# Side-chain substitutions in a minibinder against a histidine phosphatase family protein

The target is a histidine phosphatase family protein from Bacillota.

Target sequence: MSKLYVVRHAQVLIEPALPSPEWALSSEGVQSARELAKRESWQGVREIWHSPEPKAIGTARAIAEHAGLTMKQHEDLRELAFAAGYLTAEEFQARVGAYFQGGQDDPAFEPYVEAQARIVQAIQDIVAQADGKDVAIVSHGRILTVLYSYLLGRRLGPEEWRSIKLPDLSVIDTGTWRVERGFLCSVSH

Starting minibinder sequence: LSEAEEKSIEFFMEQSKGQFKDEQRALGIENDNESDEDFKASLREFAEKLVEELKERGIAVGQLLD

Predicted starting complex, target first:
């Protein structure tokens, strides 16, 4: 019975001179990624696939160094695309909330149906290439919320998104596609 | 500051705390007492400067959770 290990990247170094997709892990982010790596055995995992973004690469590297994994990149593990100017935290949260509520009309966002299709396809591709072995991925909070909406069969919202930690771990059984541990694995699902 | 701007600063203070500590350490400052008023004041100033830079660059504050 193979497992998919799903990791949200660790905390970033905020660098206003760079676009946010280019932000790398902070020193505390690297340390917390190493701590997460130590709390899991990774037994049976040989590969860790990551988003092309530096924050995901750094998180994957910490785990791969600990567990002796081969690192691979998948473009479609990247964060949900979003392009707008400055927003306050409240304005950003409100627009993300509207996006998840099913009234996607905001042109700043990658269309929900397209985002879900690409992340589901990426996961299927990665699991297929693992050929029955356990595998890990490193991705991002908003796109993972879109993925887990598909896996759980219900539209998740901003509360679910905010509950995923930096970093965080979830484990999925790839034979049943059930969430076994972490990320929204509650009695209500 | 408006209520929305205050909340944005407070949010950013919490999310950028680790980075602030890293910068303090790089300057030879070791302060791990987060309840200290000097720590809080310096963290707030740090957060305010970063928010101003993000505004100048057109970067949404919430993207640090990306």

Every structure and binding outcome described here is computed, and none is measured.

## L65F

Versus the starting design, the first incumbent, L65F is predicted to bind about equally well, and it is not adopted. Binder Leu65 rests against target Trp161 and hydrogen-bonds through its backbone to target Arg8. Phenylalanine loses the first contact but keeps the second, suggesting that the backbone bond matters more.

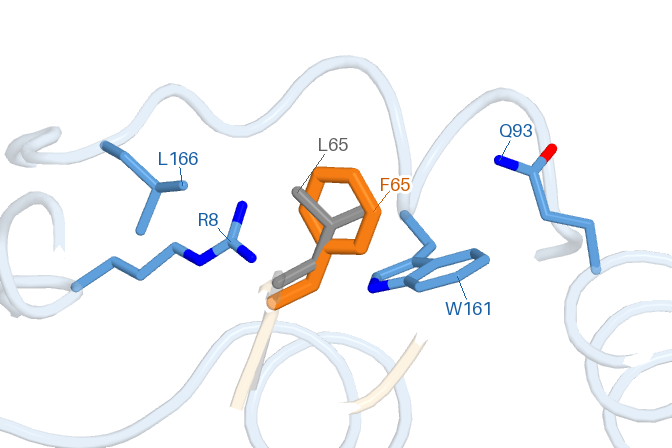
L65F near target Arg8, Trp161 and Leu166, with the old side chain in gray, the new one in orange and target residues in blue. Dashes in these pictures mark polar contacts in a single prediction; a bond that most other predictions lack is treated as absent in the text.

## F11Q

Relative to the incumbent, F11Q weakens the predicted interaction and is rejected. Phe11, in the binder's first helix, covers target Ala89. The candidate cannot be placed reliably, but a polar amide is plausibly a poorer partner for that methyl group than an aromatic ring.

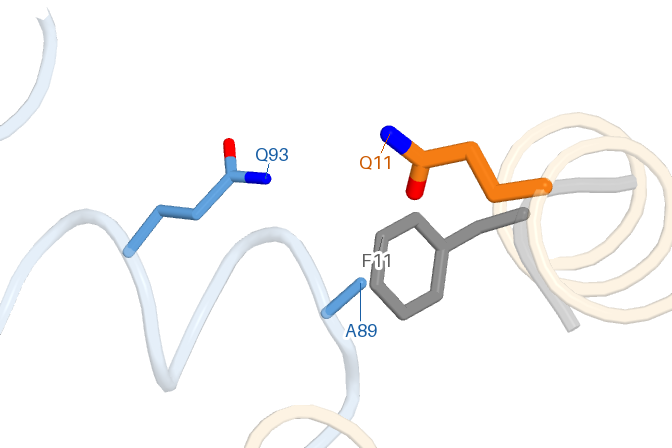
F11Q beside target Ala89 and Gln93.

## G58M

G58M is computed to lower affinity and is set aside. Gly58, in a binder loop, shares a backbone hydrogen bond with target Tyr86. The methionine model is too uncertain to show contacts; the loop may need a conformation that glycine adopts more readily.

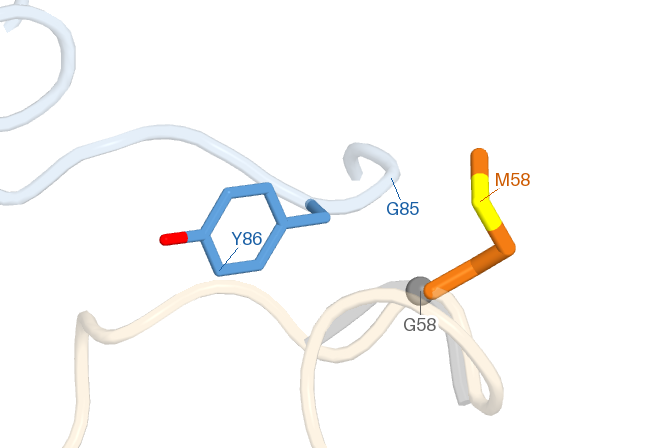
G58M beside target Gly85 and Tyr86.

## Q63L

Following Q63L, the binder is expected to bind about as tightly as the incumbent, which stays. Gln63, in the binder's third helix, hydrogen-bonds to target Ser20 and lies against target Phe82 and Phe92. Leucine cannot form that bond but still touches Ser20 and Phe92, so its packing may compensate.

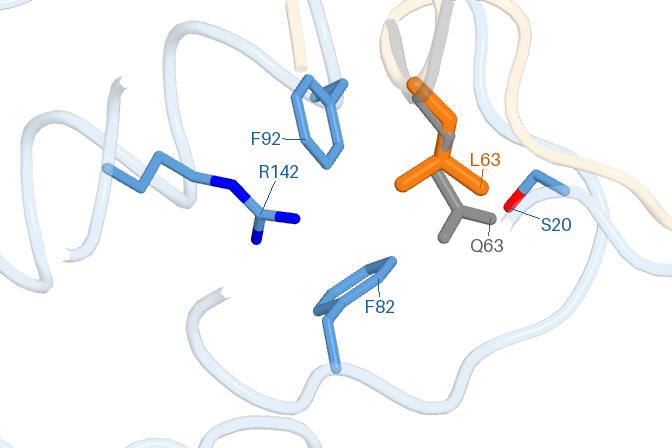
Q63L among target Ser20, Phe82 and Phe92.

## L64Y

Versus the incumbent, L64Y is modelled as a roughly equal binder and is not kept. Leu64, in the binder's third helix, contacts target Ile14. Tyrosine also reaches target Trp23, but the added aromatic contact brings no evident benefit.

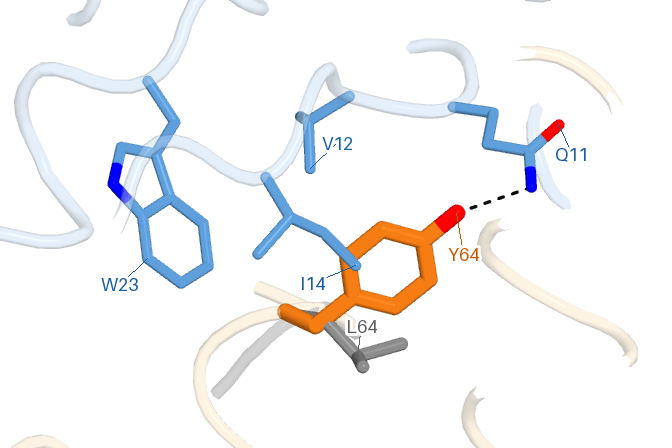
L64Y near target Ile14 and Trp23.

## S8I

S8I makes the computed interaction weaker than the incumbent's and is discarded. Ser8, in the binder's first helix, hydrogen-bonds to the backbone of target Ala89. No dependable arrangement emerges for isoleucine, whose missing hydroxyl and branched bulk are both possible causes.

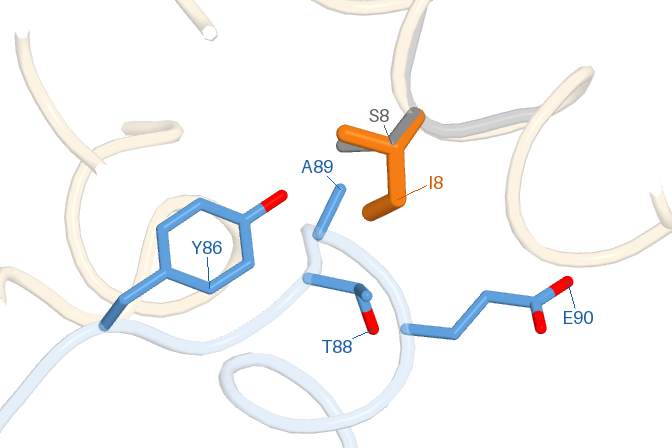
S8I, with the variant laid onto the incumbent's pose, near target Thr88, Ala89 and Glu90.

## Q19Y

The prediction classes Q19Y as affinity-lowering, so the incumbent stands. Gln19, in the binder's first helix, lies along target Leu13 and Ile14 and hydrogen-bonds to the Ile14 backbone. The candidate's placement is uncertain, but a rigid ring probably cannot reproduce the fit of the flexible amide.

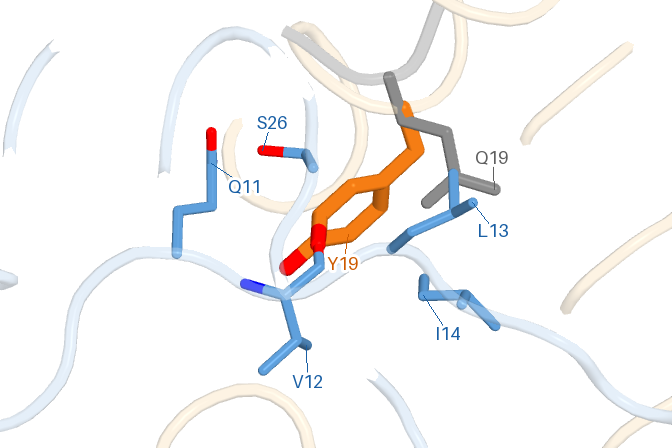
Q19Y alongside target Leu13 and Ile14.

## L64A

Following L64A, the binder is predicted to bind far more tightly, and it becomes the incumbent. Where binder Leu64 presses on target Ile14, alanine only grazes target Val12, Ile14 and Trp23. Meanwhile, binder Ala60 gains a backbone hydrogen bond with target Gly85 and a contact with target Phe92. A small side chain may let the neighbouring loop settle against the target in a way that neither leucine nor tyrosine allows.

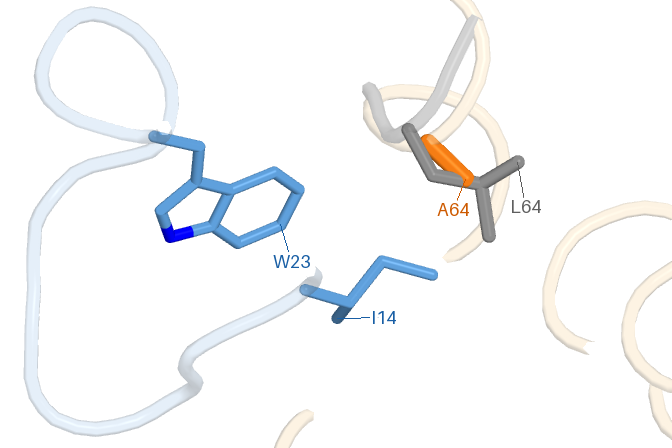
L64A beside target Ile14 and Trp23.

## R57N

Versus the incumbent, R57N is the stronger predicted binder, and it is carried forward with L64A. Arg57, in the binder's second helix, rests on target Pro16 and Ala17. Asparagine gives up Ala17 but still touches Pro16 and adds a hydrogen bond to its backbone. The short amide seems to suit that carbonyl, which may explain the gain in this background.

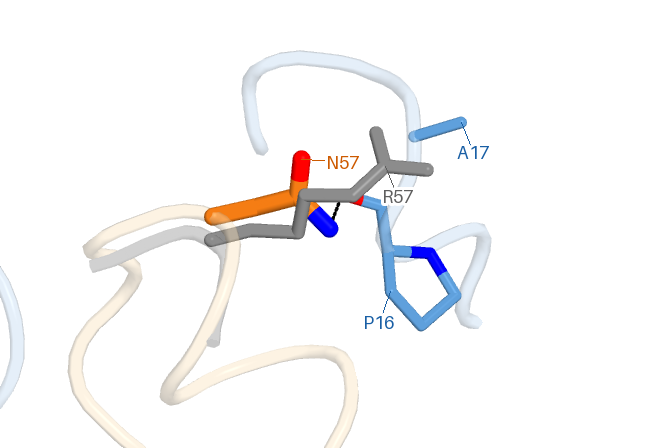
R57N beside target Pro16 and Ala17.

## K55G

Relative to the incumbent, K55G makes the modelled interaction much weaker and is rejected. Lys55, in the binder's second helix, leans on target Tyr86, which glycine scarcely reaches. The bond between binder Ala60 and target Gly85 is among the other contacts lost. Glycine removes the aliphatic stem that can cover an aromatic ring, and it may also loosen the helix.

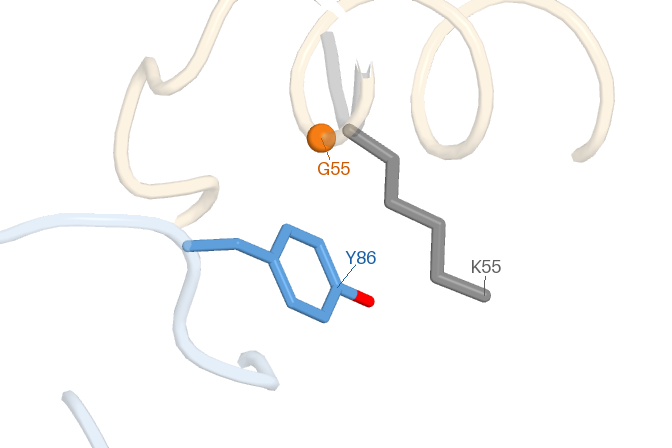
K55G next to target Tyr86.

## D66Y

D66Y is computed to be strongly affinity-lowering and is dropped. The binder's terminal Asp66 forms a salt bridge with target Arg142 and hydrogen-bonds through its backbone to target His9, although it sits near the like-charged target Glu79. Tyrosine instead contacts target Phe92, Gln93 and Trp161, with hydrogen bonds to target Arg8 and Gln93, while binder Ala60 loses target Gly85 and Phe92. The new contacts apparently cannot replace the charge pair and the seating of the loop.

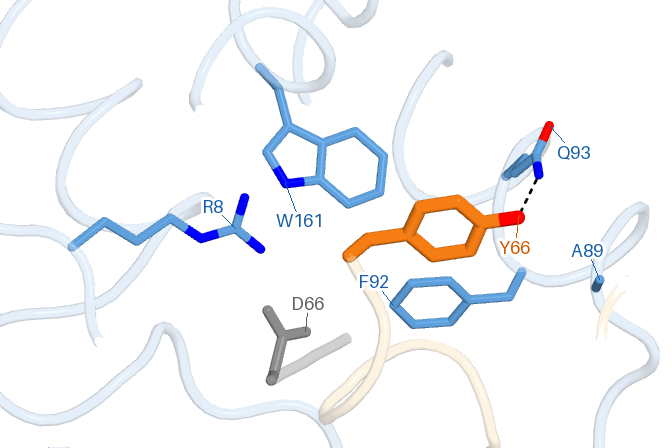
D66Y, with the old binder laid onto the new pose, near target Arg8, Phe92, Gln93 and Trp161.

## A60L

Following A60L, the binder is expected to bind far less tightly, so alanine stays. Binder Ala60 fits against target Leu87 and Phe92 while its backbone bonds to target Gly85. Leucine exchanges all three for target Phe82, and binder Gly58 loses its bond to target Tyr86. The larger side chain probably pushes the loop out of position.

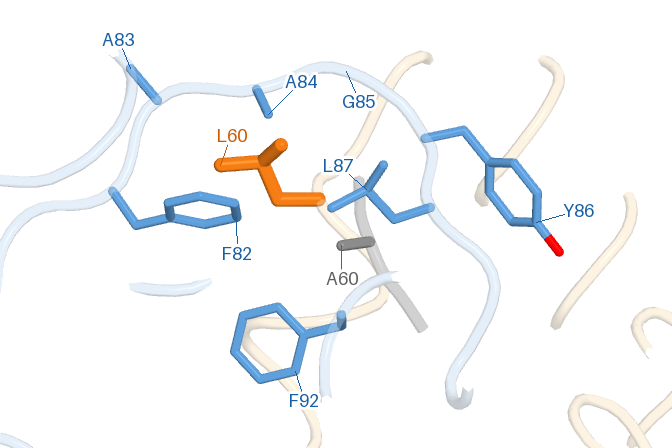
A60L among target Phe82, Gly85, Leu87 and Phe92.

## L54F

Versus the incumbent, L54F is predicted to be the stronger binder, and it joins R57N/L64A. Leu54, in the binder's second helix, touches target Pro16 and Trp23; phenylalanine keeps both and adds target Ile14 and Tyr86. Binder Ala4 and Val61 also gain contact with target Thr88. Fuller coverage of this hydrophobic patch seems to outweigh several losses, including the bond between binder Gly58 and target Tyr86.

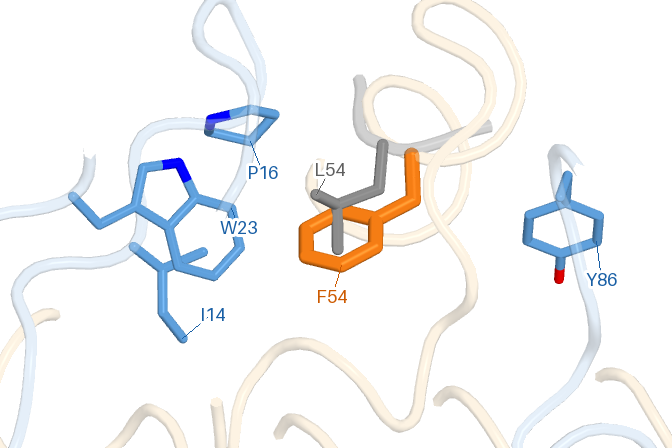
L54F among target Ile14, Pro16, Trp23 and Tyr86.

## L65R

Relative to the incumbent, L65R greatly weakens the predicted interaction and is rejected. Like binder Leu65, arginine bonds through its backbone to target Arg8. It adds a hydrogen bond to the backbone of target Ile164 and a contact with target Leu166, but brings a positive charge close to Arg8. That repulsion is the likely cost.

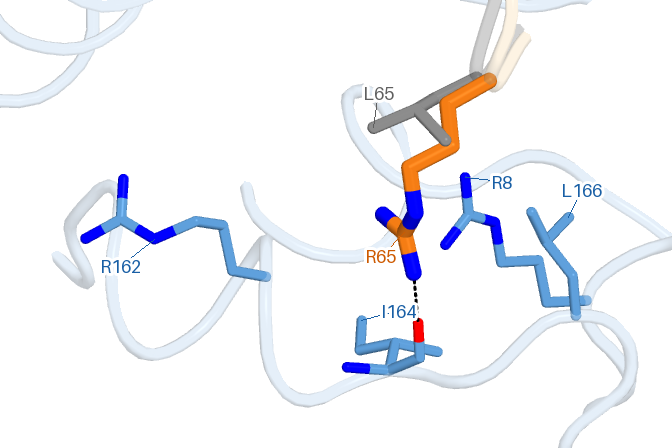
L65R near target Arg8, Ile164 and Leu166.

## N57R

The reversion N57R is modelled as roughly affinity-preserving, and the incumbent keeps Asn57. Arginine trades the hydrogen bond to target Pro16 for packing across target Pro16 and Ala17. Asparagine's earlier advantage is not seen with binder Phe54 present, so the value of that bond may depend on its surroundings.

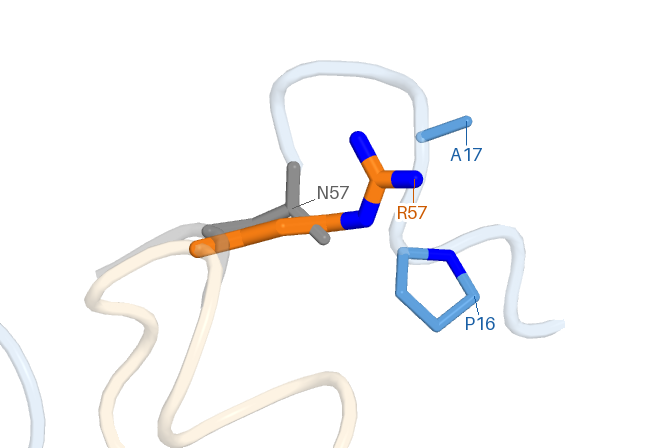
N57R beside target Pro16 and Ala17.

## I59S

Following I59S, predicted binding is far less tight, and the candidate is discarded. Ile59, in the binder loop, sits against target Pro16 and Trp23, whereas serine only brushes target Pro16, Gly85, Tyr86 and Leu87. Binder Asn57 also loses its hydrogen bond. A small polar side chain presumably leaves the hydrophobic patch poorly covered.

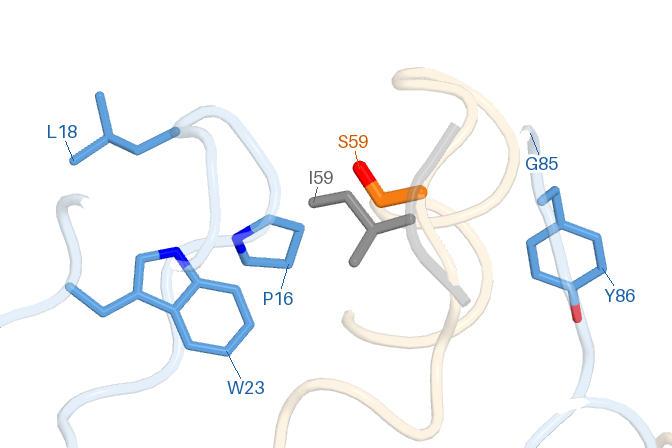
I59S near target Pro16, Trp23 and Tyr86.

## L65I

Versus the incumbent, L65I is expected to be about as good a binder, and leucine is retained. Isoleucine preserves the backbone bond to target Arg8 and adds a contact with target Leu166. As with phenylalanine, the exact hydrophobic shape seems to matter little here.

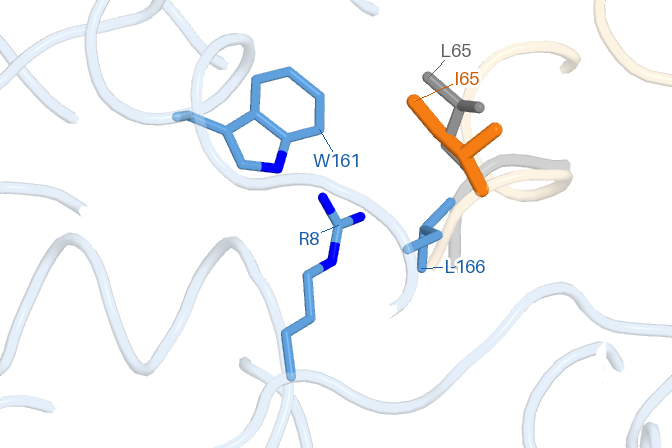
L65I near target Arg8, Trp161 and Leu166.

## What the target favors

The best design overall is L54F/R57N/L64A, which is predicted to bind far better than the start and has a confidently modelled interface.

Final sequence: LSEAEEKSIEFFMEQSKGQFKDEQRALGIENDNESDEDFKASLREFAEKLVEEFKENGIAVGQALD

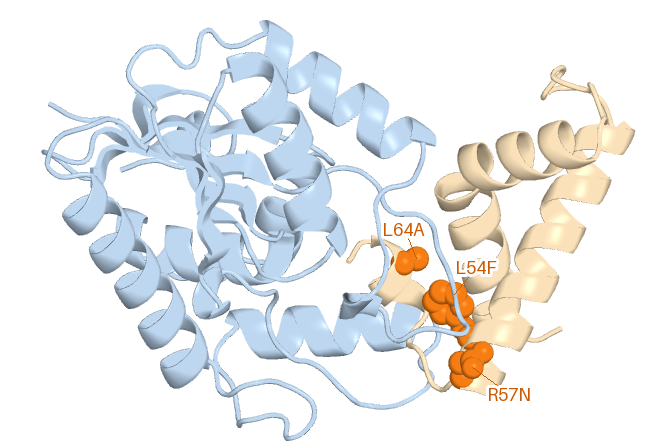
The whole L54F/R57N/L64A complex, with the target in pale blue, the binder in pale orange and the substituted side chains as orange spheres.

The predictions favor hydrophobic cover for target Ile14, Pro16, Trp23 and Tyr86, supplied by binder Phe54 and Ile59 and the long side chain of Lys55. At binder positions 60 and 64 they favor alanine, which appears to let the loop's backbone pair with the target's. They also prefer binder Ser8, Phe11, Gln19 and Gly58, each against a single alternative whose structure is uncertain, and an acidic residue at position 66 facing target Arg142.

The models are more permissive elsewhere in the binder. Position 63 accepts glutamine or leucine, position 65 accepts several hydrophobic residues, and position 57 prefers asparagine in only one of two backgrounds. They disfavor bulk at 60 or 64, truncation at 55, polar replacements at 11 or 59, loss of the terminal salt bridge, and a positive charge beside target Arg8, even when a substitution brings new contacts.